# Shaping an antibody against thioredoxin

The target is an actinomycete thioredoxin, a small protein that reduces disulfide bonds. The site surrounds its active-site loop, with an acidic patch on one side and nonpolar side chains on the other. The binder is an antibody Fv. All structures and outcomes here are computed predictions, plausible but untested by experiment.

Target sequence: MSNARDVTAETFDTEVLQSSKPVVVDFWADWCRPCLAFAPILDQLASDHSDKINLVKVDTEAEPQLAAKYGIMALPTLKVFVNGEVVNSLSGLRSKAALETELAGILS

Starting Fv: VH: EVQLLESGGGLVQPGGSLRLSCAASGFTPNIYSDSWVRQAPGKGLEWVSAIFWRGGSTYYADSVKGRFTISRDNSKNTLYLQMNSLRDEDTAVYYCAKEYIYDGKYALSDWGQGTLVTVSS VL: DIQMTQSPSSLSASVGDRVTITCQASQDIYKFVNWYQQRPGKAPKLLIFEASKLHTGVPSRFSGSGSGTDFTFTISSLQPEDIATYYCQQNPGATLTFGQGTKLEIK

The two are predicted to dock like this:
Amino acid sequence: MSNARDVTAETFDTEVLQSSKPVVVDFWADWCRPCLAFAPILDQLASDHSDKINLVKVDTEAEPQLAAKYGIMALPTLKVFVNGEVVNSLSGLRSKAALETELAGILS
Amino acid sequence: EVQLLESGGGLVQPGGSLRLSCAASGFTPNIYSDSWVRQAPGKGLEWVSAIFWRGGSTYYADSVKGRFTISRDNSKNTLYLQMNSLRDEDTAVYYCAKEYIYDGKYALSDWGQGTLVTVSS
Amino acid sequence: DIQMTQSPSSLSASVGDRVTITCQASQDIYKFVNWYQQRPGKAPKLLIFEASKLHTGVPSRFSGSGSGTDFTFTISSLQPEDIATYYCQQNPGATLTFGQGTKLEIK
């Protein structure tokens, strides 16, 4: 399972919207086996870029209204927040190298 | 290495109830979920319900939602399916199956031999 | 729910033939498909996981391939003991939907 901090509707504002660093939000569910395969990839990304990004996760089964608010239509989905705004939305399982390319704007 | 034995099947009238059990022998590391899968006579496999090892969350097929309840007693290493408000279409052989993590991959690799539930007048 | 469309529904072949069964998912499921064998009167048995990986003890004549939405299951040289119904199964979804099955008979 991921080492990322669990975020709920109650903590989302503080952990995501008010963060001084870009936040990569991993929307997942325990039945989503691709999500679970993605978790170690995201942990490595966050570890390698710890000075640049925070990684958190949202359980869409526990937080359905939060998932709906951000238009989560498929899992896994990453939403990237900078200064409280979604600047990127990435749907689907992919490699660390692909993520680094897609997120280069916040990792460099 | 793990043996699964279902019990509790039988003949029941529509609207009745049954509780199925699936006793597991042995310790099962790397377990992800337990499932019930059913097969009506002459038909294909239909997934019914799962309970996840971590956190204990439960999921159901729409056809049984609200009528069936999956549960697990870890002290007895036993999976249960409480079936209420049974209908003719619930007639099937019910299998329990364990889903393991194989090097980050998931599959139902241990199956019981099934228990027959017949719902008829 | 992710639908799995399995083809053909039944198949007759001779011992030694190469047998191919296909499965199509209603959406991209990457490689998250498993294949099961069910001999008459028996419980299902896992053959292949993650589209192409053989489960322990499964003979090498069984194989699988594909990614995305199109998946193939192959028996390279059919044996008499391969009389069974074969099912694909998706597991990215909240429900673990099976294909409708392919009944394999020996001519």
């Amino acid at each position: 399972m991921s080492n990322a901090r669990d975020v709920t509707a109650e903590t989302f504002d503080t952990e995501v919207l008010q963060s001084s660093k870009p936040v990569v939000v991993d929307f997942w569910a325990d039945w989503c086996r691709p999500c679970l395969a993605f978790a170690p990839i995201l942990d490595q990304l966050a570890s390698d870029h710890s000075d640049k990004i925070n990684l958190v996760k949202v359980d869409t089964e526990a937080e359905p209204q939060l998932a709906a608010k951000y238009g989560i239509m498929a899992l896994p989905t990453l939403k990237v927040f900078v200064n409280g705004e979604v600047v990127n939305s990435l749907s689907g399982l992919r490699s660390k190298a692909a993520l680094e390319t897609e997120l280069a704007g916040i990792l460099s | 290495e793990v043996q699964l034995l279902e019990s509790g099947g039988g003949l029941v009238q529509p609207g009745g109830s049954l509780r199925l059990s699936c006793a597991a022998s042995g310790f099962t590391p790397n377990i992800y979920s337990d499932s019930w899968v059913r097969q009506a006579p002459g038909k294909g496999l239909e997934w019914v319900s799962a309970i996840f090892w971590r956190g204990g969350s439960t999921y159901y097929a729409d056809s049984v939602k609200g009528r069936f309840t999956i549960s697990r007693d870890n002290s007895k290493n036993t999976l249960y399916l409480q079936m209420n408000s049974l209908r003719d279409e619930d007639t099937a052989v019910y299998y329990c199956a364990k889903e393991y993590i194989y090097d980050g991959k998931y599959a139902l690799s241990d199956w019981g031999q099934g228990t027959l539930v017949t719902v008829s007048s | 729910d992710i639908q799995m469309t399995q083809s053909p529904s039944s198949l007759s072949a001779s011992v030694g033939d190469r047998v191919t069964i296909t499965c199509q998912a209603s959406q991209d499921i990457y490689k998250f498909v498993n294949w099961y064998q069910q001999r008459p009167g028996k419980a299902p048995k896992l053959l292949i996981f993650e589209a192409s990986k053989l489960h322990t003890g499964v003979p090498s004549r069984f194989s699988g391939s594909g990614s995305g939405t199109d998946f193939t299951f192959t028996i390279s040289s059919l044996q008499p003991e391969d009389i069974a119904t074969y099912y694909c199964q998706q597991n990215p979804g909240a429900t673990l939907t099976f294909g409708q099955g392919t009944k394999l008979e020996i001519k």

H: and L: mark heavy- and light-chain residues, numbered sequentially along each chain; unprefixed residues belong to the target. Each mutant is made from the best design so far, called the template.

## Around the target's Arg33 and Pro34

The first mutant combines H:Y106L, L:F32Y and L:G93T. In the starting template, H:Tyr106 lies against Arg33 and Leu36, L:Phe32 covers Arg33, Pro34 and Leu93, and L:Gly93 grazes Trp31 and Arg33. Predicted affinity is essentially unchanged, and the template stays. The leucine keeps both partners, L:Tyr32 loses Leu93, and the L:Thr93 backbone hydrogen-bonds to Arg33, so gains and losses may cancel.

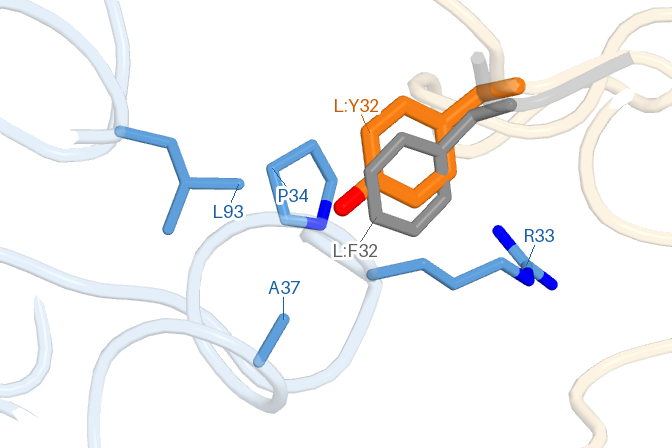
L:F32Y beside Arg33, Pro34 and Leu93, with the old side chain gray, the new one orange and target residues blue. The close-ups each come from a single predicted structure, whose polar contacts are dashed; the text follows the consensus of the predictions, so the two can differ.

H:Y106N and L:F32V replace the same two rings, while L:A94S changes a contact with Trp31. Predicted affinity falls sharply, and the mutant is dropped. It cannot be placed reliably on the target, perhaps because too little nonpolar surface remains around Arg33.

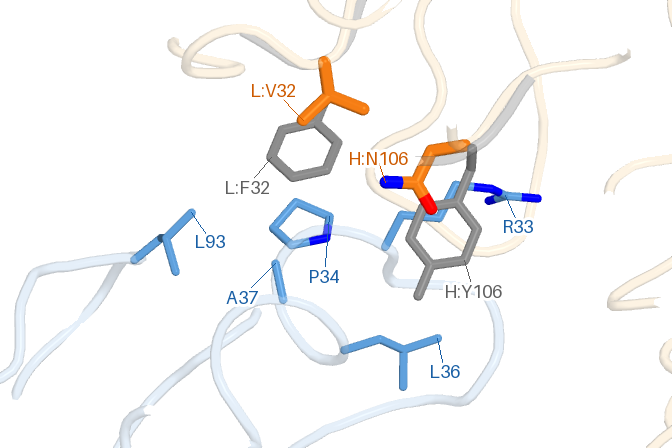
L:F32V and H:Y106N overlaid on the template near Arg33, Pro34 and Leu36.

Next come H:R54N, H:Y59V and L:Y30R. H:Arg54 only brushes Met1, whereas H:Tyr59 meets Asp30, Trp31 and Glu61, and L:Tyr30 meets Pro34 and Leu93. The mutant scores far below the template. Its binding geometry is uncertain, but losing two tyrosines, each supplying packing and a hydrogen bond, is a plausible cause.

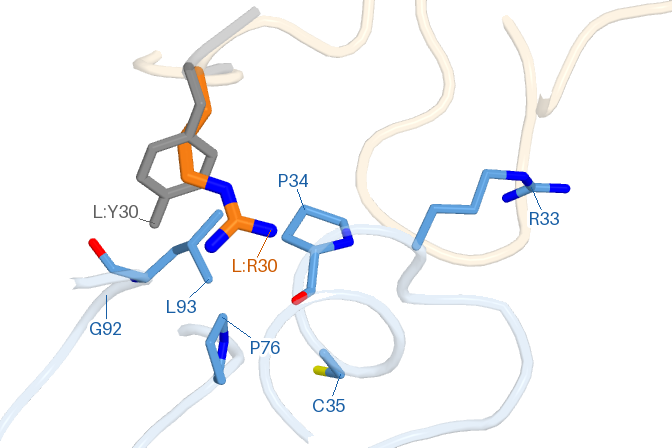
L:Y30R overlaid on the template near Pro34 and Leu93.

H:Y32R, L:F32D and L:N91D all change residues touching Arg33. H:Tyr32 also contacts Leu36 and hydrogen-bonds to the Asp30 backbone. Predicted affinity is much lower, with no dependable structure, so the template stands. Although aspartate complements arginine's charge, stripping water from two carboxylates may cost more than pairing returns.

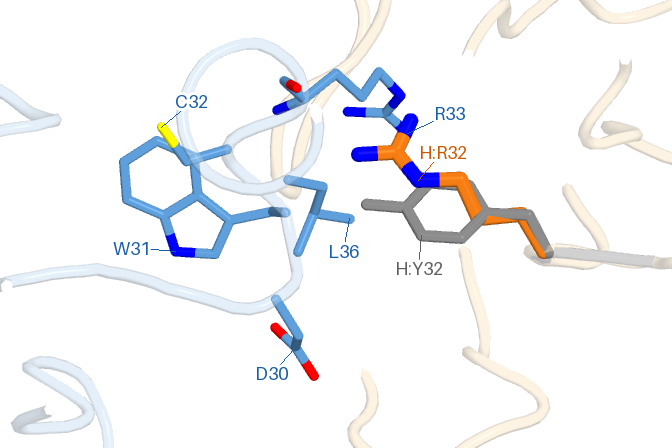
H:Y32R overlaid on the template near Asp30, Arg33 and Leu36.

## The heavy-chain loops and the acidic patch

H:S57D, H:E99D and H:Y106F alter, respectively, a hydrogen bond to Asp30, a salt bridge to Arg33, and the ring against Arg33 and Leu36. The combination is expected to hurt badly and is set aside. No trustworthy complex emerges; H:Asp57 may repel Asp30, and the shorter H:Asp99 may not reach Arg33.

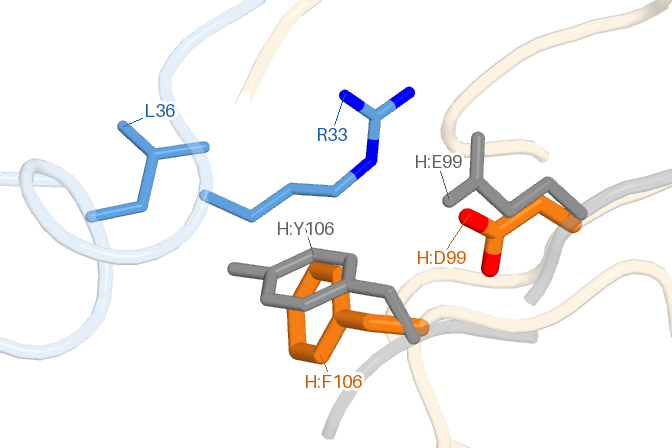
H:Y106F and H:E99D overlaid on the template near Arg33 and Leu36.

H:S57R, H:G104N and H:Y106F revisit that serine and ring, along with a glycine that has no steady partner. Predicted affinity rises, and this becomes the template. H:Arg57 forms salt bridges with Asp30 and Asp59 and rests against Glu61. H:Phe106 keeps the tyrosine's contacts, while H:Asn104 skims Leu36 and Ala37. Matching the patch's negative charge is the likeliest benefit, though the arginine is not tested alone.

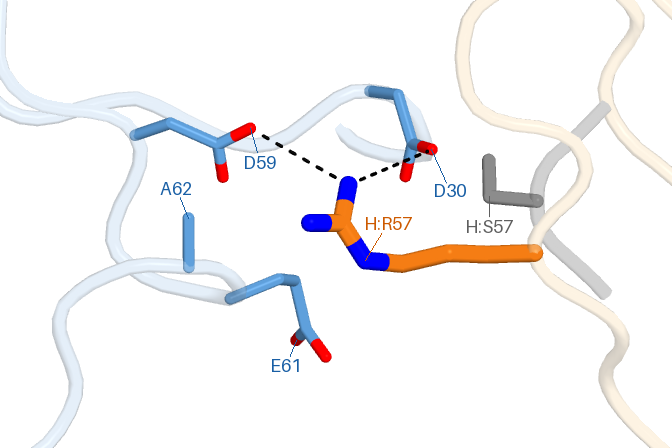
H:S57R with Asp30, Asp59 and Glu61.

H:F52Y, H:R57S and L:N91F change a ring against Asp30, Trp31 and Arg33, the new bridging arginine, and an asparagine whose backbone binds Arg33. This mutant scores far below the template. H:Tyr52 gains a hydrogen bond to Arg33 and L:Phe91 keeps the backbone bond, but the arginine's bridges vanish. L:Tyr30 also loses Pro34 and L:Phe32 loses Arg33, suggesting that the bulky L:Phe91 disturbs its neighbors.

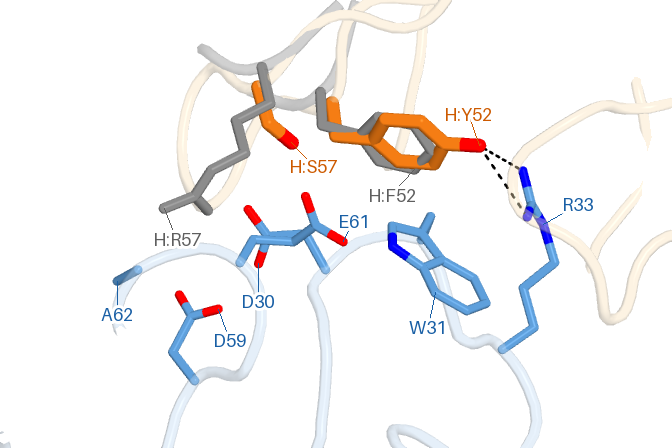
H:F52Y and H:R57S with Asp30, Trp31, Arg33 and Asp59.

H:R54M, H:F106D and L:A94I replace side chains lying against Met1, against Arg33 and Leu36, and against Trp31, respectively. Predicted affinity falls steeply, and the template is kept. The contacts cannot be read reliably, but aspartate probably suits Leu36 poorly, and isoleucine may crowd Trp31.

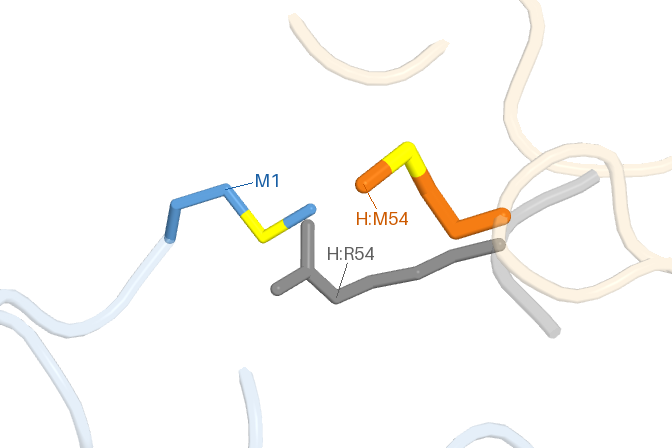
H:R54M overlaid on the template near Met1.

H:Y32H changes the ring touching Asp30, Arg33 and Leu36, while H:G55K and H:N104T change residues with little or no contact. Predicted affinity holds about level, so none is carried forward. The histidine keeps the bond to the Asp30 backbone but loses the packing, and H:Thr104 has no steady partner. A new salt bridge from H:Lys55 to Asp59 may offset the loss.

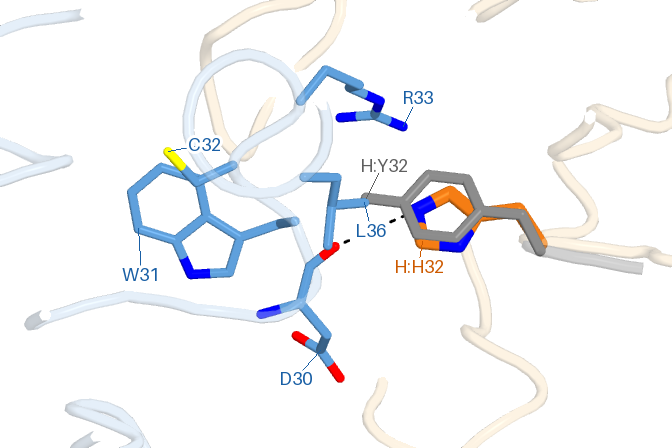
H:Y32H with Asp30, Arg33 and Leu36.

## Both chains across the active-site loop

H:R57K, L:P92L and L:L96E replace the arginine bridging Asp30 and Asp59, a proline against Pro34, and a leucine just reaching Arg33. Predicted affinity is lower, and the template stays. L:Glu96 gains a salt bridge to Arg33 and L:Leu92 retains Pro34, but the lysine bridges only Asp59. L:Tyr30 and L:Phe32 also lose their packing against Leu93. These losses seem to outweigh the added charge pair.

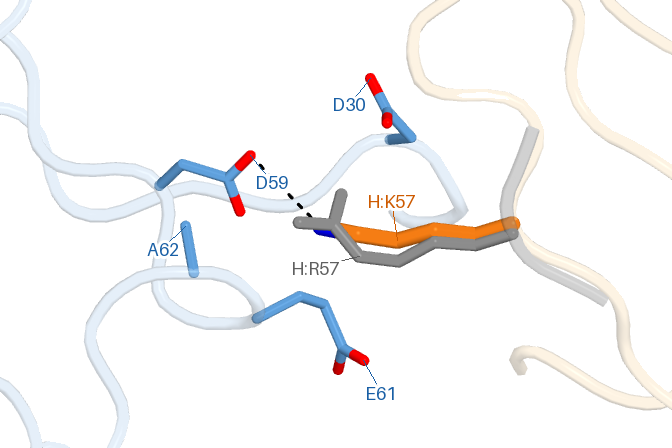
H:R57K with Asp30, Asp59 and Glu61.

H:F52A, H:Y59F and H:E99Q act on the ring beside Asp30, Trp31 and Arg33, a hydrogen bond to Glu61, and the salt bridge to Arg33. The mutant scores far below the template and has no convincing placement. Removing a ring, a hydroxyl and a charge together probably leaves too little to hold the loop.

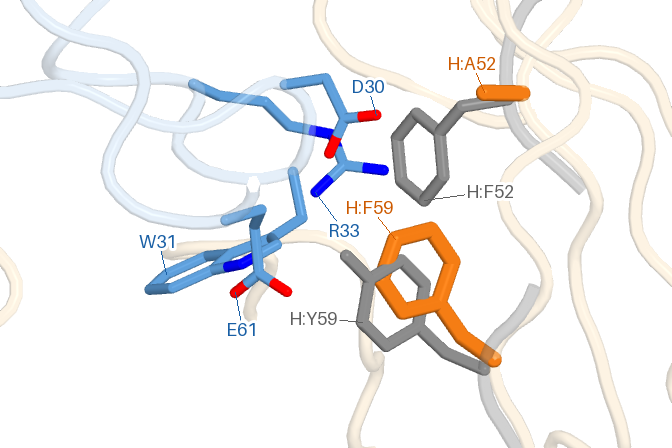
H:Y59F and H:F52A overlaid on the template near Trp31, Arg33 and Glu61.

H:Y32R, H:F52Y and H:R57S change two rings contacting Asp30 and Arg33, plus the arginine at the acidic patch. Predicted affinity is higher, making this the template. H:Tyr52 keeps its packing and hydrogen-bonds to Arg33, and the L:Pro92 backbone gains a bond to the Arg33 backbone. H:Arg32 retains only Leu36, and H:Ser57 makes glancing contacts.

A better grip on Arg33 may repay the lost bridges. The earlier mutant sharing H:F52Y and H:R57S carries L:N91F instead of H:Y32R, so the phenylalanine may be harmful, the arginine helpful, or both.

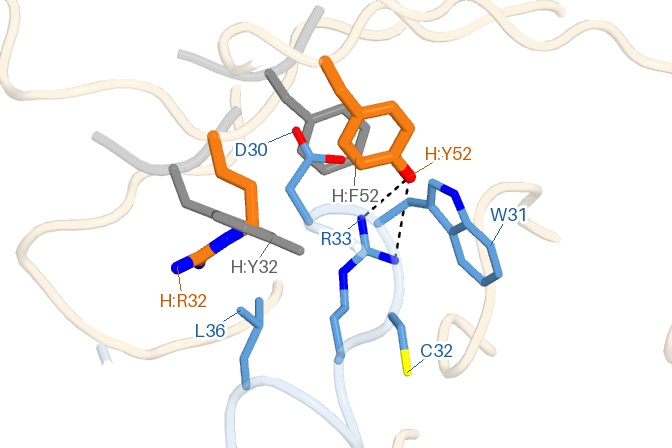
H:Y32R and H:F52Y with Asp30, Trp31, Arg33 and Leu36.

H:E99Y, H:F106I and L:G93E all involve partners of Arg33: its salt bridge, a neighboring ring, and a glycine now bonding to it through the backbone. Predicted affinity drops a long way, and the template remains. With no reliable geometry to inspect, the missing H:Glu99 charge is a reasonable suspect, and an acid on the light chain brings no apparent rescue.

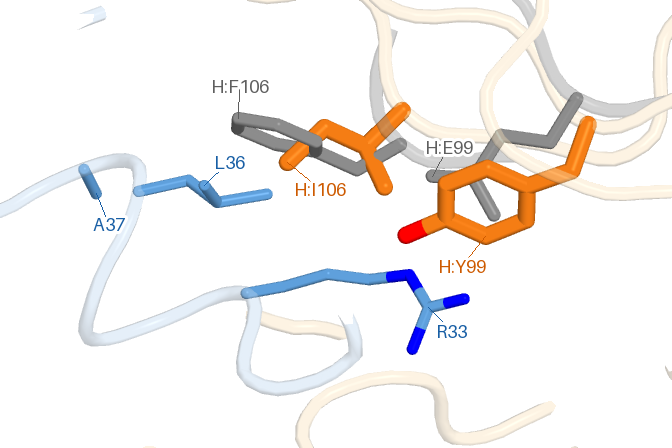
H:F106I and H:E99Y overlaid on the template near Arg33 and Leu36.

H:E99T and H:F106W vary the same bridge and ring, while L:P92Y replaces the proline contacting Arg33 and Pro34. This scores far below the template, with its placement in doubt. The larger rings may crowd the site, and the salt bridge is again unavailable.

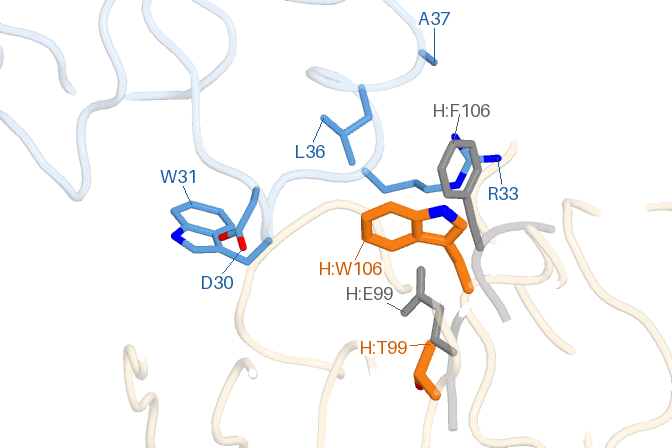
H:F106W and H:E99T with Arg33, Leu36 and Ala37.

## The flanks at the target's Asp59 and Pro34

H:G55K and H:S57R replace small residues grazing Asp30, and L:P92K replaces the proline against Pro34. Predicted affinity rises, and all three enter the template. H:Arg57 again bridges Asp30 and Asp59, and the unchanged H:Arg54 gains a bridge to Asp30. H:Lys55 makes only a faint contact, and L:Lys92 retains Pro34, though backbone bonds to Arg33 from that position and L:Gly93 are lost. The two arginines at the acidic patch offer the simplest explanation for the gain.

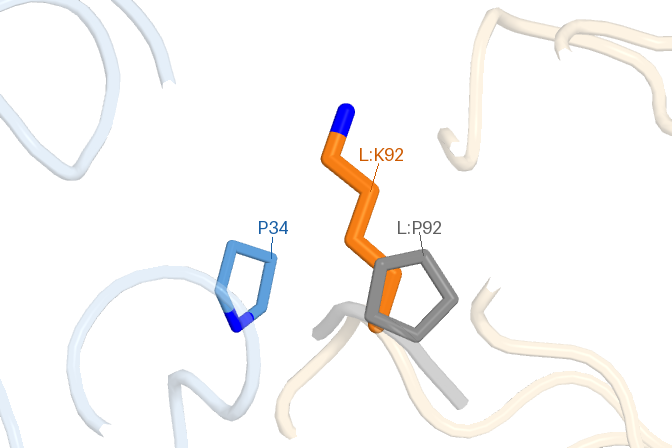
L:P92K beside Pro34.

H:R54H changes an arginine that lies against Trp28 and bridges Asp30 and Asp59. With it come H:F106P, at the ring against Arg33 and Leu36, and L:L96V, at a marginal Arg33 contact. Predicted affinity is much lower, and the template is retained. The histidine keeps the packing but trades the bridges for a hydrogen bond to Asp59. The proline loses Leu36, and the valine has no steady contact. Lost charge pairing and lost packing probably both contribute.

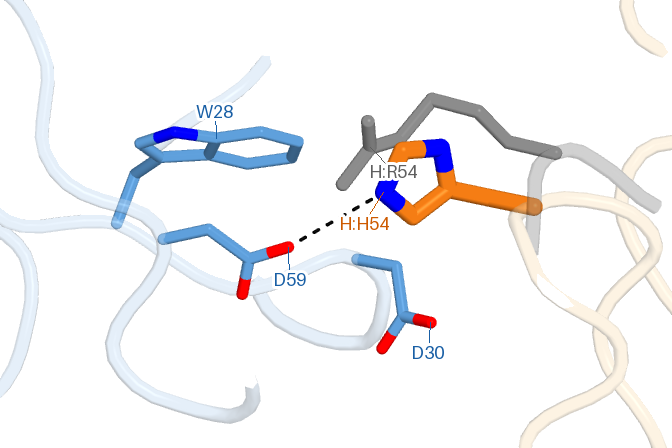
H:R54H with Trp28, Asp30 and Asp59.

## The whole interface

The best design carries H:Y32R, H:F52Y, H:G55K, H:S57R, H:G104N, H:Y106F and L:P92K. Its predicted affinity is far higher than that of the starting Fv, and its interface is modelled with confidence.

Final Fv: VH: EVQLLESGGGLVQPGGSLRLSCAASGFTPNIRSDSWVRQAPGKGLEWVSAIYWRKGRTYYADSVKGRFTISRDNSKNTLYLQMNSLRDEDTAVYYCAKEYIYDNKFALSDWGQGTLVTVSS VL: DIQMTQSPSSLSASVGDRVTITCQASQDIYKFVNWYQQRPGKAPKLLIFEASKLHTGVPSRFSGSGSGTDFTFTISSLQPEDIATYYCQQNKGATLTFGQGTKLEIK

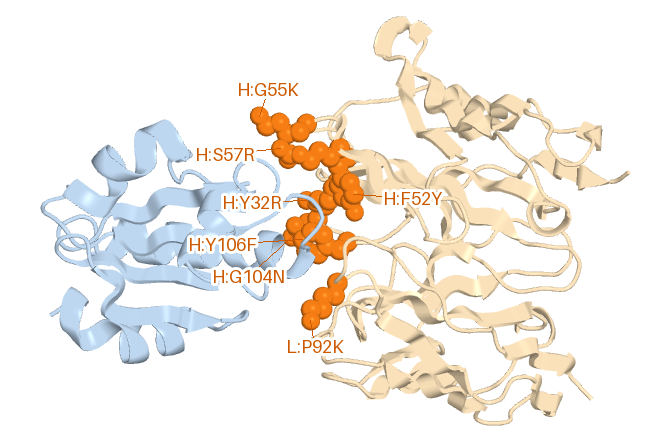
The final complex, with the target pale blue, the binder pale orange and side chains differing from the start as orange spheres.

The predictions favor a binder that surrounds Arg33 with a salt bridge from H:Glu99, hydrogen bonds from H:Tyr52 and the L:Asn91 backbone, and nonpolar packing from H:Phe106 and L:Phe32. At Asp30 and Asp59 they favor long, positive side chains, namely H:Arg54 and H:Arg57, although serine can serve at the latter position in a suitable background. H:Tyr59 and the small L:Ala94 cover Trp31, H:Arg32 meets Leu36, and L:Tyr30 and L:Phe32 supply rings for Pro34 and Leu93.

Because the mutations come in groups, the cautions are inferences. The predictions argue against replacing H:Glu99, even with aspartate, against small polar residues or proline in place of H:Phe106, and against removing the rings that cover Trp31 and Pro34. An acid facing Asp30 and a bulky replacement for L:Asn91 also look unfavorable, as does gaining a salt bridge at the expense of established packing.